# Designing a nanobody against a leotiomyceta SSCRP protein

Target, the SSCRP protein: MHFSTASLLAVLSASAAAAEQMQINYYNDACSSYAGQVDVTWATKLYGGPDNCYNYHFGQFANIANCYEGRCLCNFFSGQNCGGNNIGQANNGGNCVQVQNAQSFACYYS

Starting nanobody (both chains are numbered sequentially): QVQLVESGGGSAQPGGSLRLSCAVSGSIDDNVFLGWFRQAPGKQRELVARIFVLVDVANYADSVKGRFTISRDNGWNTVYLQSNSLKPEDSAVYYCNVNLFDSSSNKGYNYWGQGTQVTVSS

Co-folded model of the target and the binder:
């Protein structure tokens, strides 16, 4: 499922809303076939708790598809509330992280 | 080469306190987790607390929230676990942990200390 050409219209609408800091894409394969996304706008400011942690699980693989800051990274955890094991870290390079066992993640930018 | 040396384990009575220390030697950048895990006999090793150094954010297991505090020394890469209001179920071997992410291999690596015994009498 490819919708890349519709992104030009989305860029125009983004000027009317708070800018996102990064986009996480999710996949059911090794980061080839897009299956969903999460838009991270203000990880520390939009996250109401002290831990900057989001309980979320989707797909089998994830990467940072777009980073609108100088540095972006996301840690994925096997437990809720960023507990359990750190199972992988995604960064600006678009590395593909196995997330089928993730129950939460925390993202940071600067 | 990362080396970890724990200290401060021992015996306590219920309601007592212990402070665990972990000296971390070797080259450490800030894209690293520093933490404490524990393992009781017949149980799997579990997270107690960790700090993500890059942003200095700590996470705690639910079983220790409000009783344990993780901290670190800015100058010497020493990690502490202040363990208050101890309970018999806190008895375990406590392990210091460094988890670093190598972006070139896209993998995390764990370094563990030898462990220090904490025993809380019943």
């Amino acid at each position: 499922m490819h919708f890349s050409t519709a992104s030009l219209l989305a860029v125009l609408s983004a000027s009317a809303a708070a800018a996102e800091q990064m986009q996480i894409n999710y996949y059911n394969d090794a980061c080839s076939s897009y299956a969903g996304q999460v838009d991270v706008t203000w990880a520390t400011k939009l996250y109401g708790g002290p831990d900057n942690c989001y309980n979320y699980h989707f797909g089998q693989f994830a990467n940072i598809a777009n980073c609108y800051e100088g540095r972006c990274l996301c840690n994925f955890f096997s437990g809720q509330n960023c507990g359990g094991n750190n199972i992988g870290q995604a960064n600006n390079g678009g590395n593909c992280v196995q997330v089928q066992n993730a129950q939460s993640f925390a993202c940071y930018y600067s | 080469q990362v080396q970890l040396v724990e200290s401060g384990g021992g015996s306590a009575q219920p309601g007592g306190s212990l402070r665990l220390s972990c000296a971390v030697s070797g080259s450490i950048d800030d894209n690293v987790f520093l933490g404490w895990f524990r393992q009781a006999p017949g149980k799997q090793r579990e997270l107690v607390a960790r700090i993500f150094v890059l942003v200095d954010v700590a996470n705690y297991a639910d079983s220790v929230k409000g009783r344990f505090t993780i901290s670190r020394d800015n100058g010497w890469n020493t990690v502490y676990l202040q363990s208050n209001s101890l309970k018999p179920e806190d008895s375990a071997v406590y392990y210091c942990n460094v988890n670093l992410f190598d972006s070139s291999s896209n993998k995390g690596y764990n370094y563990w200390g030898q462990g220090t015994q904490v025993t809380v009498s019943s």

All structures and binding outcomes here come from prediction, and none has been measured.

## Round 1: Asn31Pro/Val55Leu/Ser103Ile

Would you keep the Asn31Pro/Val55Leu/Ser103Ile variant or drop it? Drop it; predicted binding falls far below that of the parent, the best design so far.

In the parent, CDR1's Asn31 hydrogen-bonds to target Gln89, CDR2's Val55 rests against target Tyr108, and CDR3's Ser103 grazes target Asn91. Proline has no polar side chain to supply that bond, but the variant cannot be placed reliably, so the cause is uncertain.

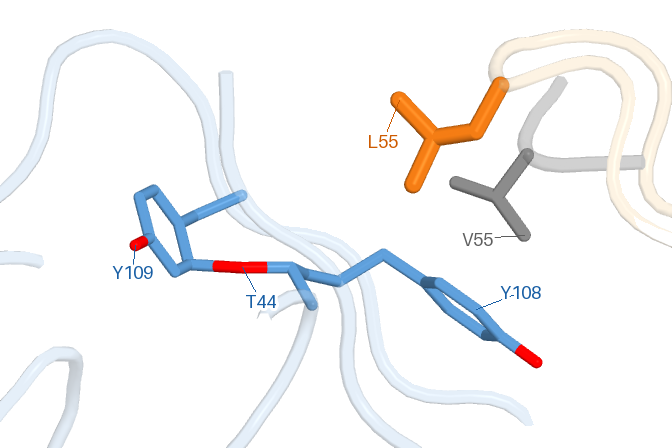
Val55Leu near target Thr44, Tyr108 and Tyr109, with the old side chain gray, the new one orange and target residues blue. Only one of the repeated predictions is pictured each time, with dashes for its possible hydrogen bonds; the discussion ignores those that don't recur across predictions.

## Round 2: Phe52Asn/Ser103Asp/Asn106Phe

How should Phe52Asn/Ser103Asp/Asn106Phe affect complex formation? It is predicted to be strongly disfavoured.

CDR2's Phe52 covers target Leu73 and Tyr108, a greasy patch ill suited to asparagine. CDR3's Asn106 hydrogen-bonds to target Asn95 and the Cys96 backbone, which a phenyl ring cannot do. Either loss could matter, as could the new charge at 103; no dependable pose emerges.

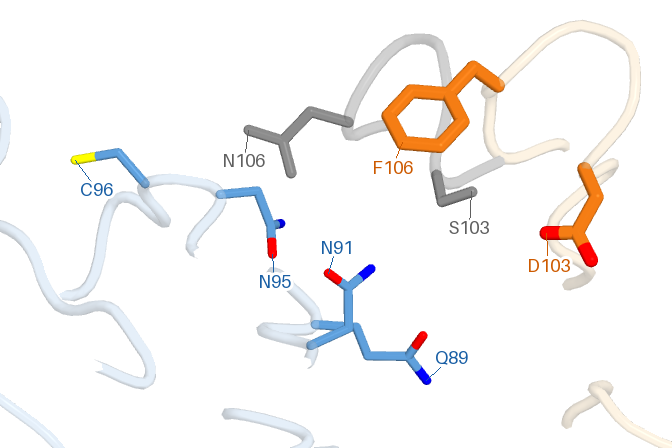
Asn106Phe and Ser103Asp, overlaid on the parent's pose, near target Gln89, Asn91, Asn95 and Cys96.

## Round 3: Asn31Gln/Arg50Leu/Ser103Gly

Does Asn31Gln/Arg50Leu/Ser103Gly leave binding intact? No, it is predicted to impair binding severely.

CDR2's Arg50 lies against target Phe77 and hydrogen-bonds to the loop backbone at Cys82 and Gly84. Leucine retains hydrocarbon but cannot make those bonds. That is a plausible cause, though the complex is unresolved and positions 31 and 103 change too.

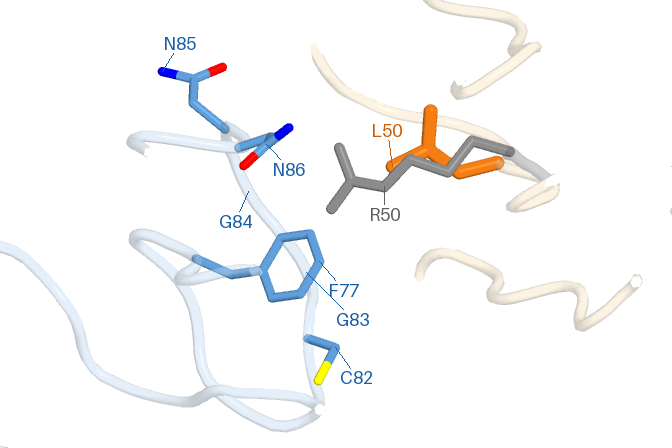
Arg50Leu, overlaid on the parent's pose, near target Phe77 and Cys82 through Asn86.

## Round 4: Asn59Pro/Asn99Ser/Phe101Trp

Is Asn59Pro/Asn99Ser/Phe101Trp one to keep? Drop it; modelled binding suffers badly.

In CDR3, Phe101 meets target Gln89, while the larger Trp101 also covers Ile87 and Gly88 and hydrogen-bonds to the Gln89 backbone. However, the shorter Ser99 loses Asn99's hydrogen bond to target Asn86, and proline at 59 gives up a light CDR2 contact while constraining the backbone. Extra contact at one position does not guarantee a better design.

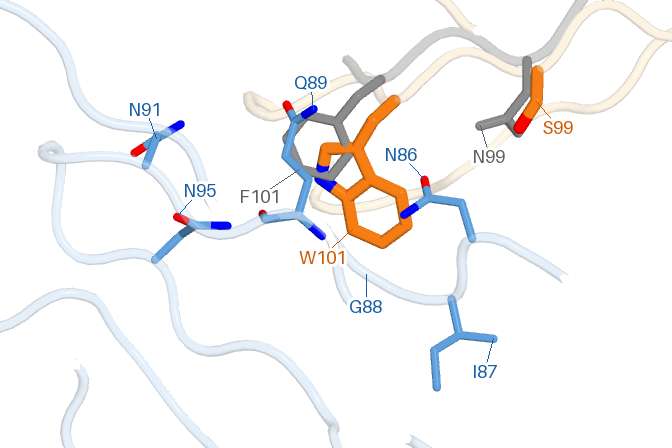
Phe101Trp and Asn99Ser near target Asn86, Ile87, Gly88 and Gln89.

## Round 5: Val55Phe/Asn106Gly/Gly108Ser

What does Val55Phe/Asn106Gly/Gly108Ser do to complex formation? It is predicted to be favoured, and this variant becomes the parent.

Phe55 extends valine's contact with target Tyr108 to Tyr109 and Ser110. Gly106 trades asparagine's bonds to target Asn95 and Cys96 for a backbone-to-backbone hydrogen bond with Gln89. The binder's Ser108 bonds to the target's Asn86 backbone, where glycine had no steady partner.

Phe101 also gains contact with target Asn86 and Gly88, and Ser103's backbone bonds to target Asn91. Glycine's small size and flexibility may let CDR3 settle along this strand, though the credit cannot be divided.

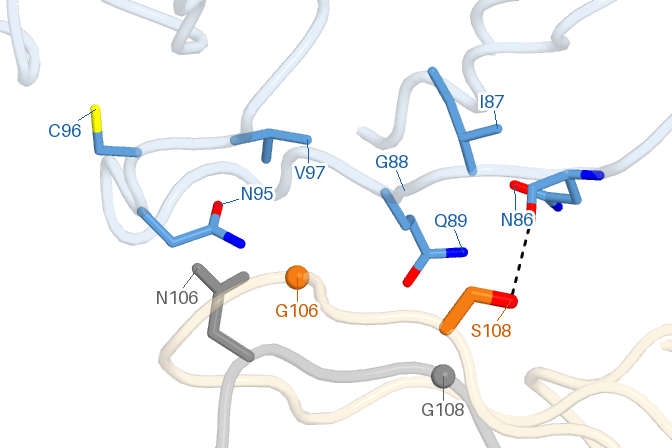
Asn106Gly and Gly108Ser near target Asn86, Gln89, Asn95 and Cys96.

## Round 6: Phe33Val/Asn99Leu/Ser105Thr

Does binding survive Phe33Val/Asn99Leu/Ser105Thr? No, the predicted loss is large.

CDR1's Phe33 spans target Asn75, Phe77 and Asn86, a surface valine is probably too small to cover. Leu99 cannot make asparagine's bond to Asn86, while Ser105 only brushes the target's Asn95 to Val97 loop. With no credible pose, these explanations remain inferences.

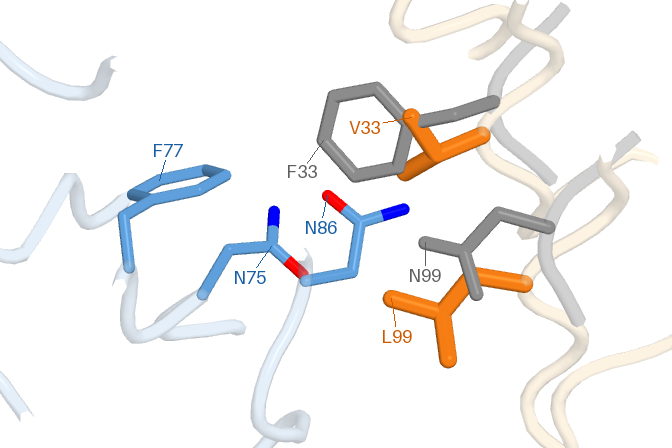
Phe33Val and Asn99Leu near target Asn75, Phe77 and Asn86.

## Round 7: Asn31Tyr/Phe55Val/Phe101Gln

Would you keep or drop Asn31Tyr/Phe55Val/Phe101Gln? Drop it; binding is expected to be much weaker.

Asn31 and Phe101 both engage target Gln89, so that site loses a compact polar partner and a flat ring together. Valine at 55 already features in the starting complex, making it a less likely reason why this variant finds no settled position.

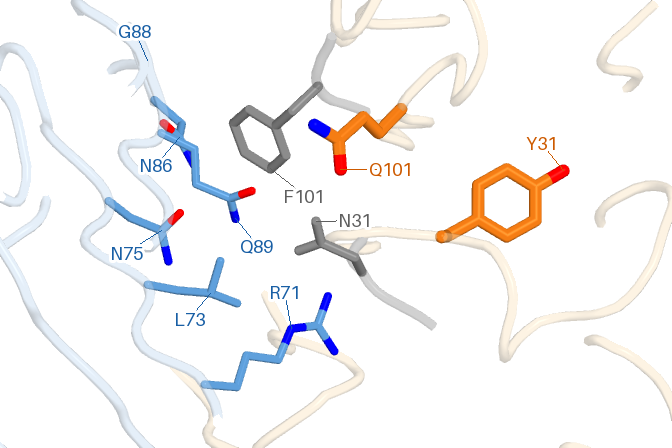
Phe101Gln and Asn31Tyr, overlaid on the parent's pose, near target Asn75, Asn86, Gly88 and Gln89.

## Round 8: Phe55Leu/Ser104Leu/Gly106Ser

How does complex formation respond to Phe55Leu/Ser104Leu/Gly106Ser? It is predicted to be heavily disfavoured.

Leu55 reaches only target Tyr108, and Leu104 loses serine's faint contact with target Asn95. Ser106 hydrogen-bonds to Asn95 in place of glycine's backbone bond with Gln89. Phe101 leaves target Asn86 and Gly88, and Asn99's bond moves to the Asn86 backbone. Even a small side chain at 106 may disturb the fit of CDR3.

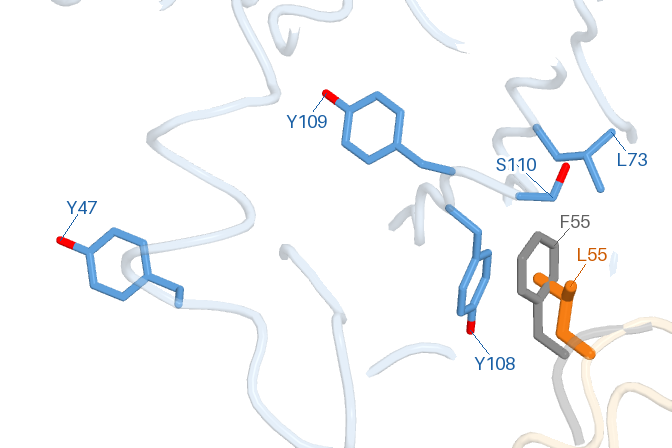
Phe55Leu near target Leu73, Tyr108, Tyr109 and Ser110.

## Round 9: Phe55Asn/Asn99Val/Ser108Ala

Does Phe55Asn/Asn99Val/Ser108Ala leave binding intact? Yes, and it improves predicted binding, so this variant is the new parent.

The binder's Asn55 leaves the target's Tyr108 to Ser110 stretch for the Leu46 loop, touching that residue and hydrogen-bonding to its backbone. Val99 and Ala108 each replace a hydrogen bond to target Asn86 with close packing against it. Small nonpolar groups may fit there without the cost of stripping water from polar side chains, though no single substitution is shown to be responsible.

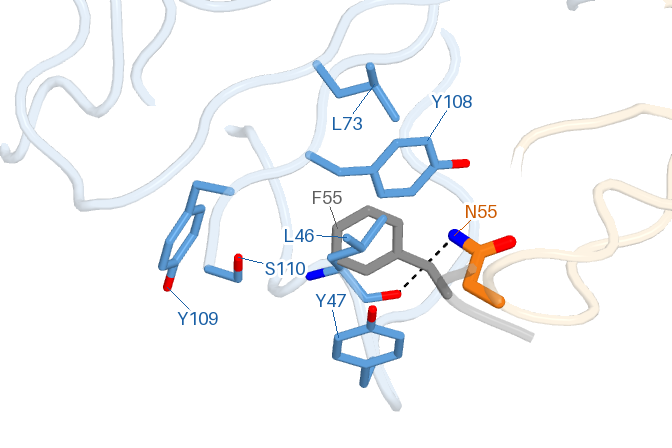
Phe55Asn near target Leu46, Tyr47, Leu73 and Tyr108.

## Round 10: Val99His/Ser104Tyr/Gly106Gln

Should Val99His/Ser104Tyr/Gly106Gln be kept? Drop it; computed binding deteriorates sharply.

All three substitutions add bulk to CDR3: where Val99 meets target Asn86, where Ser104 skims target Asn95 and Cys96, and where Gly106 approaches target Gln89. Crowding is a reasonable guess, but the model offers no trustworthy arrangement to check.

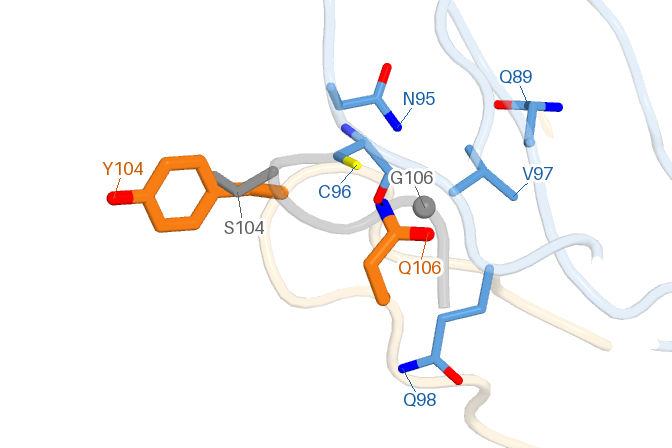
Gly106Gln and Ser104Tyr near target Gln89 and Asn95 through Gln98.

## Round 11: Asn55Phe/Val99Asn/Gly106Asn

What would you predict for complex formation with Asn55Phe/Val99Asn/Gly106Asn? It is disfavoured in the model, though less drastically than in the previous round.

Phe55 abandons target Leu46 for Leu73 and Tyr108, and the binder's Leu54 gains contact with target Arg71. Asn99 bonds to target Asn86 again, and Asn106 to Asn95 and the Cys96 backbone. In exchange, the backbone bonds from 106 to target Gln89 and from Ser103 to target Asn91 and Asn95 disappear, along with Phe101's contact with Asn86. The restored side-chain bonds apparently do not compensate.

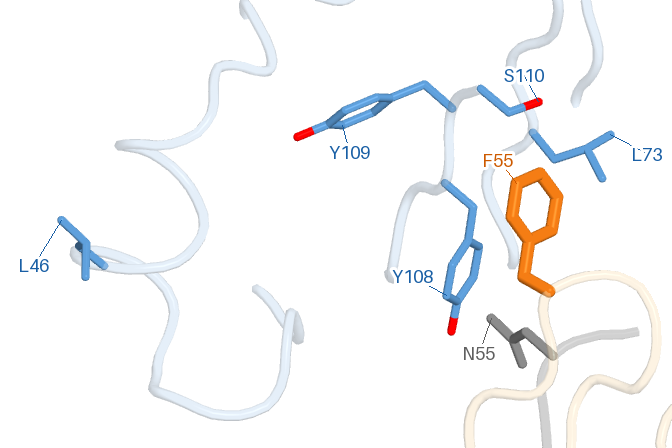
Asn55Phe near target Leu46, Leu73 and Tyr108.

## Round 12: Phe33His/Asn55Trp/Ser105Met

Is binding preserved with Phe33His/Asn55Trp/Ser105Met? No, it is predicted to weaken greatly.

The nanobody shifts. His33 leaves phenylalanine's site around target Phe77 for the target's Tyr54 and Asn55. Trp55 moves from target Leu46 to target Asn55, Gln80 and Gln103, and Met105 just reaches target Gly36 and Gln37. Ser103's backbone bonds vanish, as does framework Leu47's contact with target Gly83. A more polar ring at 33 or extra bulk at 55 may destabilize the original fit.

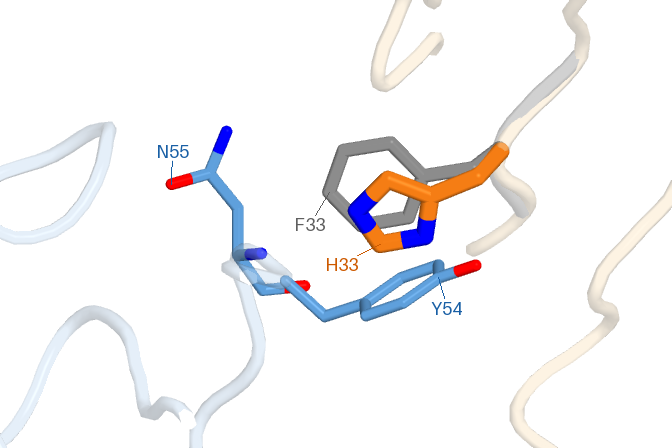
Phe33His near target Tyr54 and Asn55, with the parent overlaid on the new pose.

## Round 13: Leu54Ile/Asn59Ile/Gly106Lys

Would you carry Leu54Ile/Asn59Ile/Gly106Lys forward? Drop it; modelled binding is far poorer.

CDR2's Leu54 leans on target Leu46, and Asn59 lightly meets target Asp51 and Cys82. Isoleucine changes the branching at 54 and removes polarity at 59. Lysine puts a long, charged chain where Gly106 pairs with the target's Gln89 backbone. The placement is too uncertain to distinguish these effects.

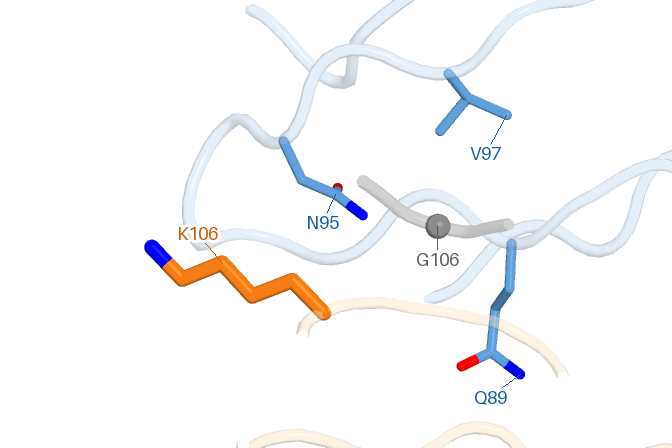
Gly106Lys, overlaid on the parent's pose, near target Gln89, Asn95 and Val97.

## Round 14: Asn31Tyr/Arg50Lys/Ser104Met

How is complex formation likely to fare with Asn31Tyr/Arg50Lys/Ser104Met? It is predicted to be strongly disfavoured.

Lysine preserves Arg50's charge but lacks the flat guanidinium group that can bridge the target's Cys82 and Gly84 backbone. Charge alone may be insufficient. However, Tyr31 also replaces a partner of target Gln89, Met104 adds bulk, and no clear complex is obtained.

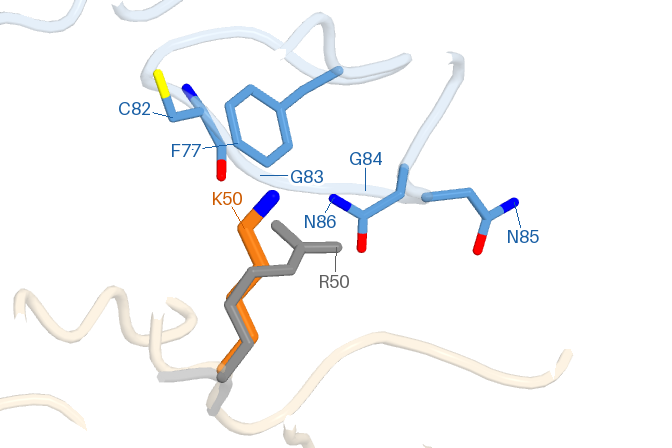
Arg50Lys, overlaid on the parent's pose, near target Phe77 and Cys82 through Asn86.

## Round 15: Phe52Ile/Ser105Thr/Gly106Glu

Does Phe52Ile/Ser105Thr/Gly106Glu leave binding intact? No, a major loss is predicted.

Isoleucine stays hydrophobic but lacks Phe52's broad face for target Leu73 and Tyr108. Glu106 brings bulk and charge close to the target's Gln89 strand, while Thr105 is a milder change at the margin. The pose is undetermined, leaving the blame unassigned.

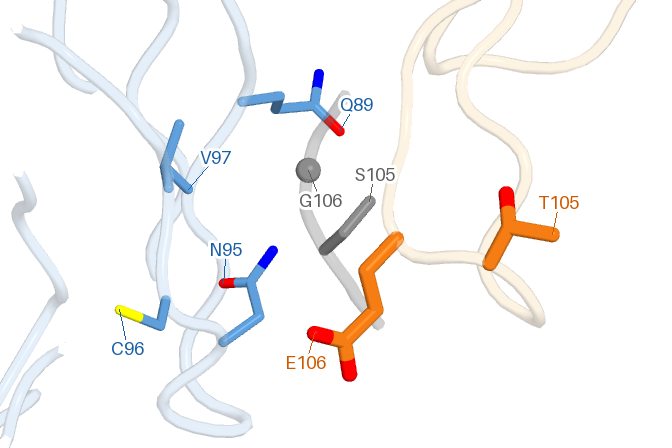
Gly106Glu and Ser105Thr, overlaid on the parent's pose, near target Gln89, Asn95, Cys96 and Val97.

## Round 16: Arg50Ile/Leu54Arg/Asn59Tyr

Keep Arg50Ile/Leu54Arg/Asn59Tyr, or drop it? Drop it; predicted binding suffers heavily.

Ile50 retains none of arginine's contacts. Arg54 exchanges leucine's contact with target Leu46 for a probably repulsive position near target Arg71. The nanobody moves, with Phe33 losing target Phe77 and Asn86, and Leu47 losing target Gly83. Tyr59 settles against target Pro50 and Asp51, and the binder's Ala108 and Asn110 bond to the target's Ile87 and Asn86 backbone respectively, apparently without making up the loss.

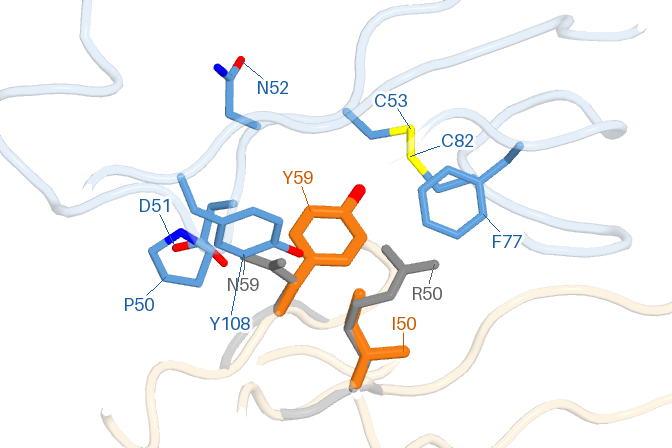
Asn59Tyr and Arg50Ile near target Pro50, Asp51, Phe77 and Cys82, with the parent overlaid on the new pose.

## Round 17: Asn55Tyr/Ser105Leu/Gly106Arg

What is the effect of Asn55Tyr/Ser105Leu/Gly106Arg on complex formation? It is computed to be much less favourable.

Tyrosine is probably too long to reproduce the bond from the binder's Asn55 to the target's Leu46 backbone. Leu105 and Arg106 enlarge CDR3 beside target Gln89 and Asn95 to Val97. Poor fit is plausible, but there is no reliable structure to confirm it.

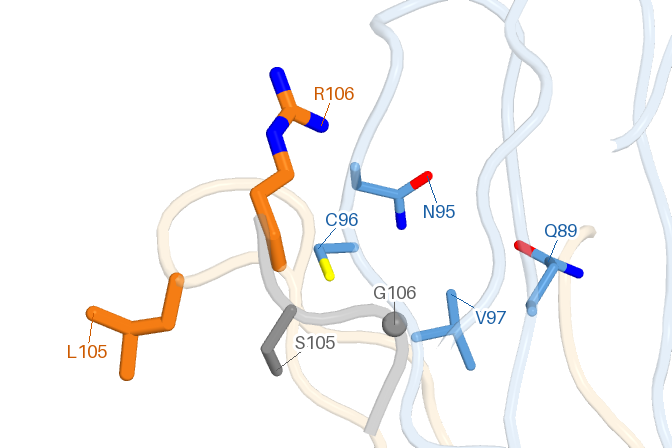
Gly106Arg and Ser105Leu, overlaid on the parent's pose, near target Gln89, Asn95, Cys96 and Val97.

## Round 18: Arg50Gly/Leu54Ile/Phe101Tyr

Does binding withstand Arg50Gly/Leu54Ile/Phe101Tyr? No, it is expected to be severely impaired.

Glycine removes the whole side chain that meets target Phe77, Cys82 and Gly84. Ile54 reshapes the partner of target Leu46, and Tyr101 adds a hydroxyl to the ring over target Asn86, Gly88 and Gln89. Losing arginine seems the likeliest cause, although the variant's position remains unresolved.

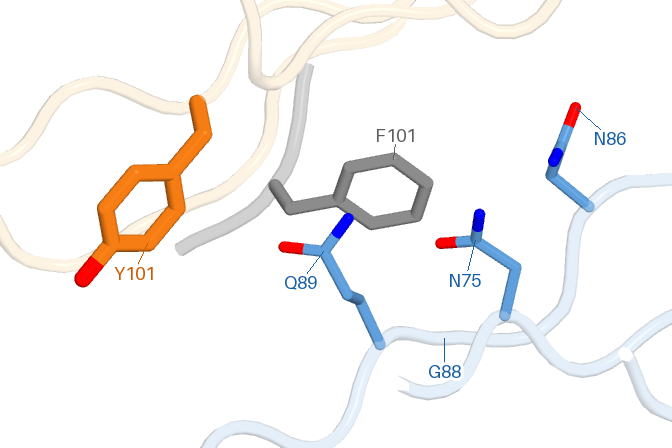
Phe101Tyr, overlaid on the parent's pose, near target Asn75, Asn86, Gly88 and Gln89.

## The final design

The best design comes from round 9 and differs from the start by Val55Asn/Asn99Val/Asn106Gly/Gly108Ala. Its interface is modelled with confidence, and its predicted binding is far better than the starting nanobody's.

Final sequence: QVQLVESGGGSAQPGGSLRLSCAVSGSIDDNVFLGWFRQAPGKQRELVARIFVLNDVANYADSVKGRFTISRDNGWNTVYLQSNSLKPEDSAVYYCNVVLFDSSSGKAYNYWGQGTQVTVSS

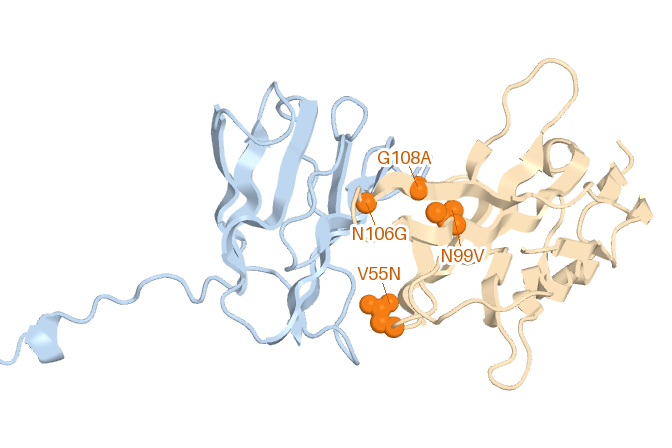
The final complex, with the target pale blue, the binder pale orange and side chains that differ from the start as orange spheres.

## What this target wants from a binder

The predictions favour aromatic rings on the target's strands: Phe33 over Asn75, Phe77 and neighbouring Asn86, Phe52 over Leu73 and Tyr108, and Phe101 over Asn86, Gly88 and Gln89. The target's loops suit backbone-directed hydrogen bonds, from Arg50 to Cys82 and Gly84 and from the binder's Asn55 to Leu46. Leu54 and framework Leu47 add nonpolar contact, and Asn31 supplies a polar partner for target Gln89.

Elsewhere in CDR3, the predictions favour small residues: Val99 and Ala108 against target Asn86, and Gly106 and Ser103 bonding through their backbones to target Gln89, Asn91 and Asn95.

They disfavour replacing Arg50 or the three phenylalanines, enlarging positions 103 to 106, and placing positive charge near target Arg71. Because every round combines substitutions, these preferences are inferred from combinations, and none is established for a single residue.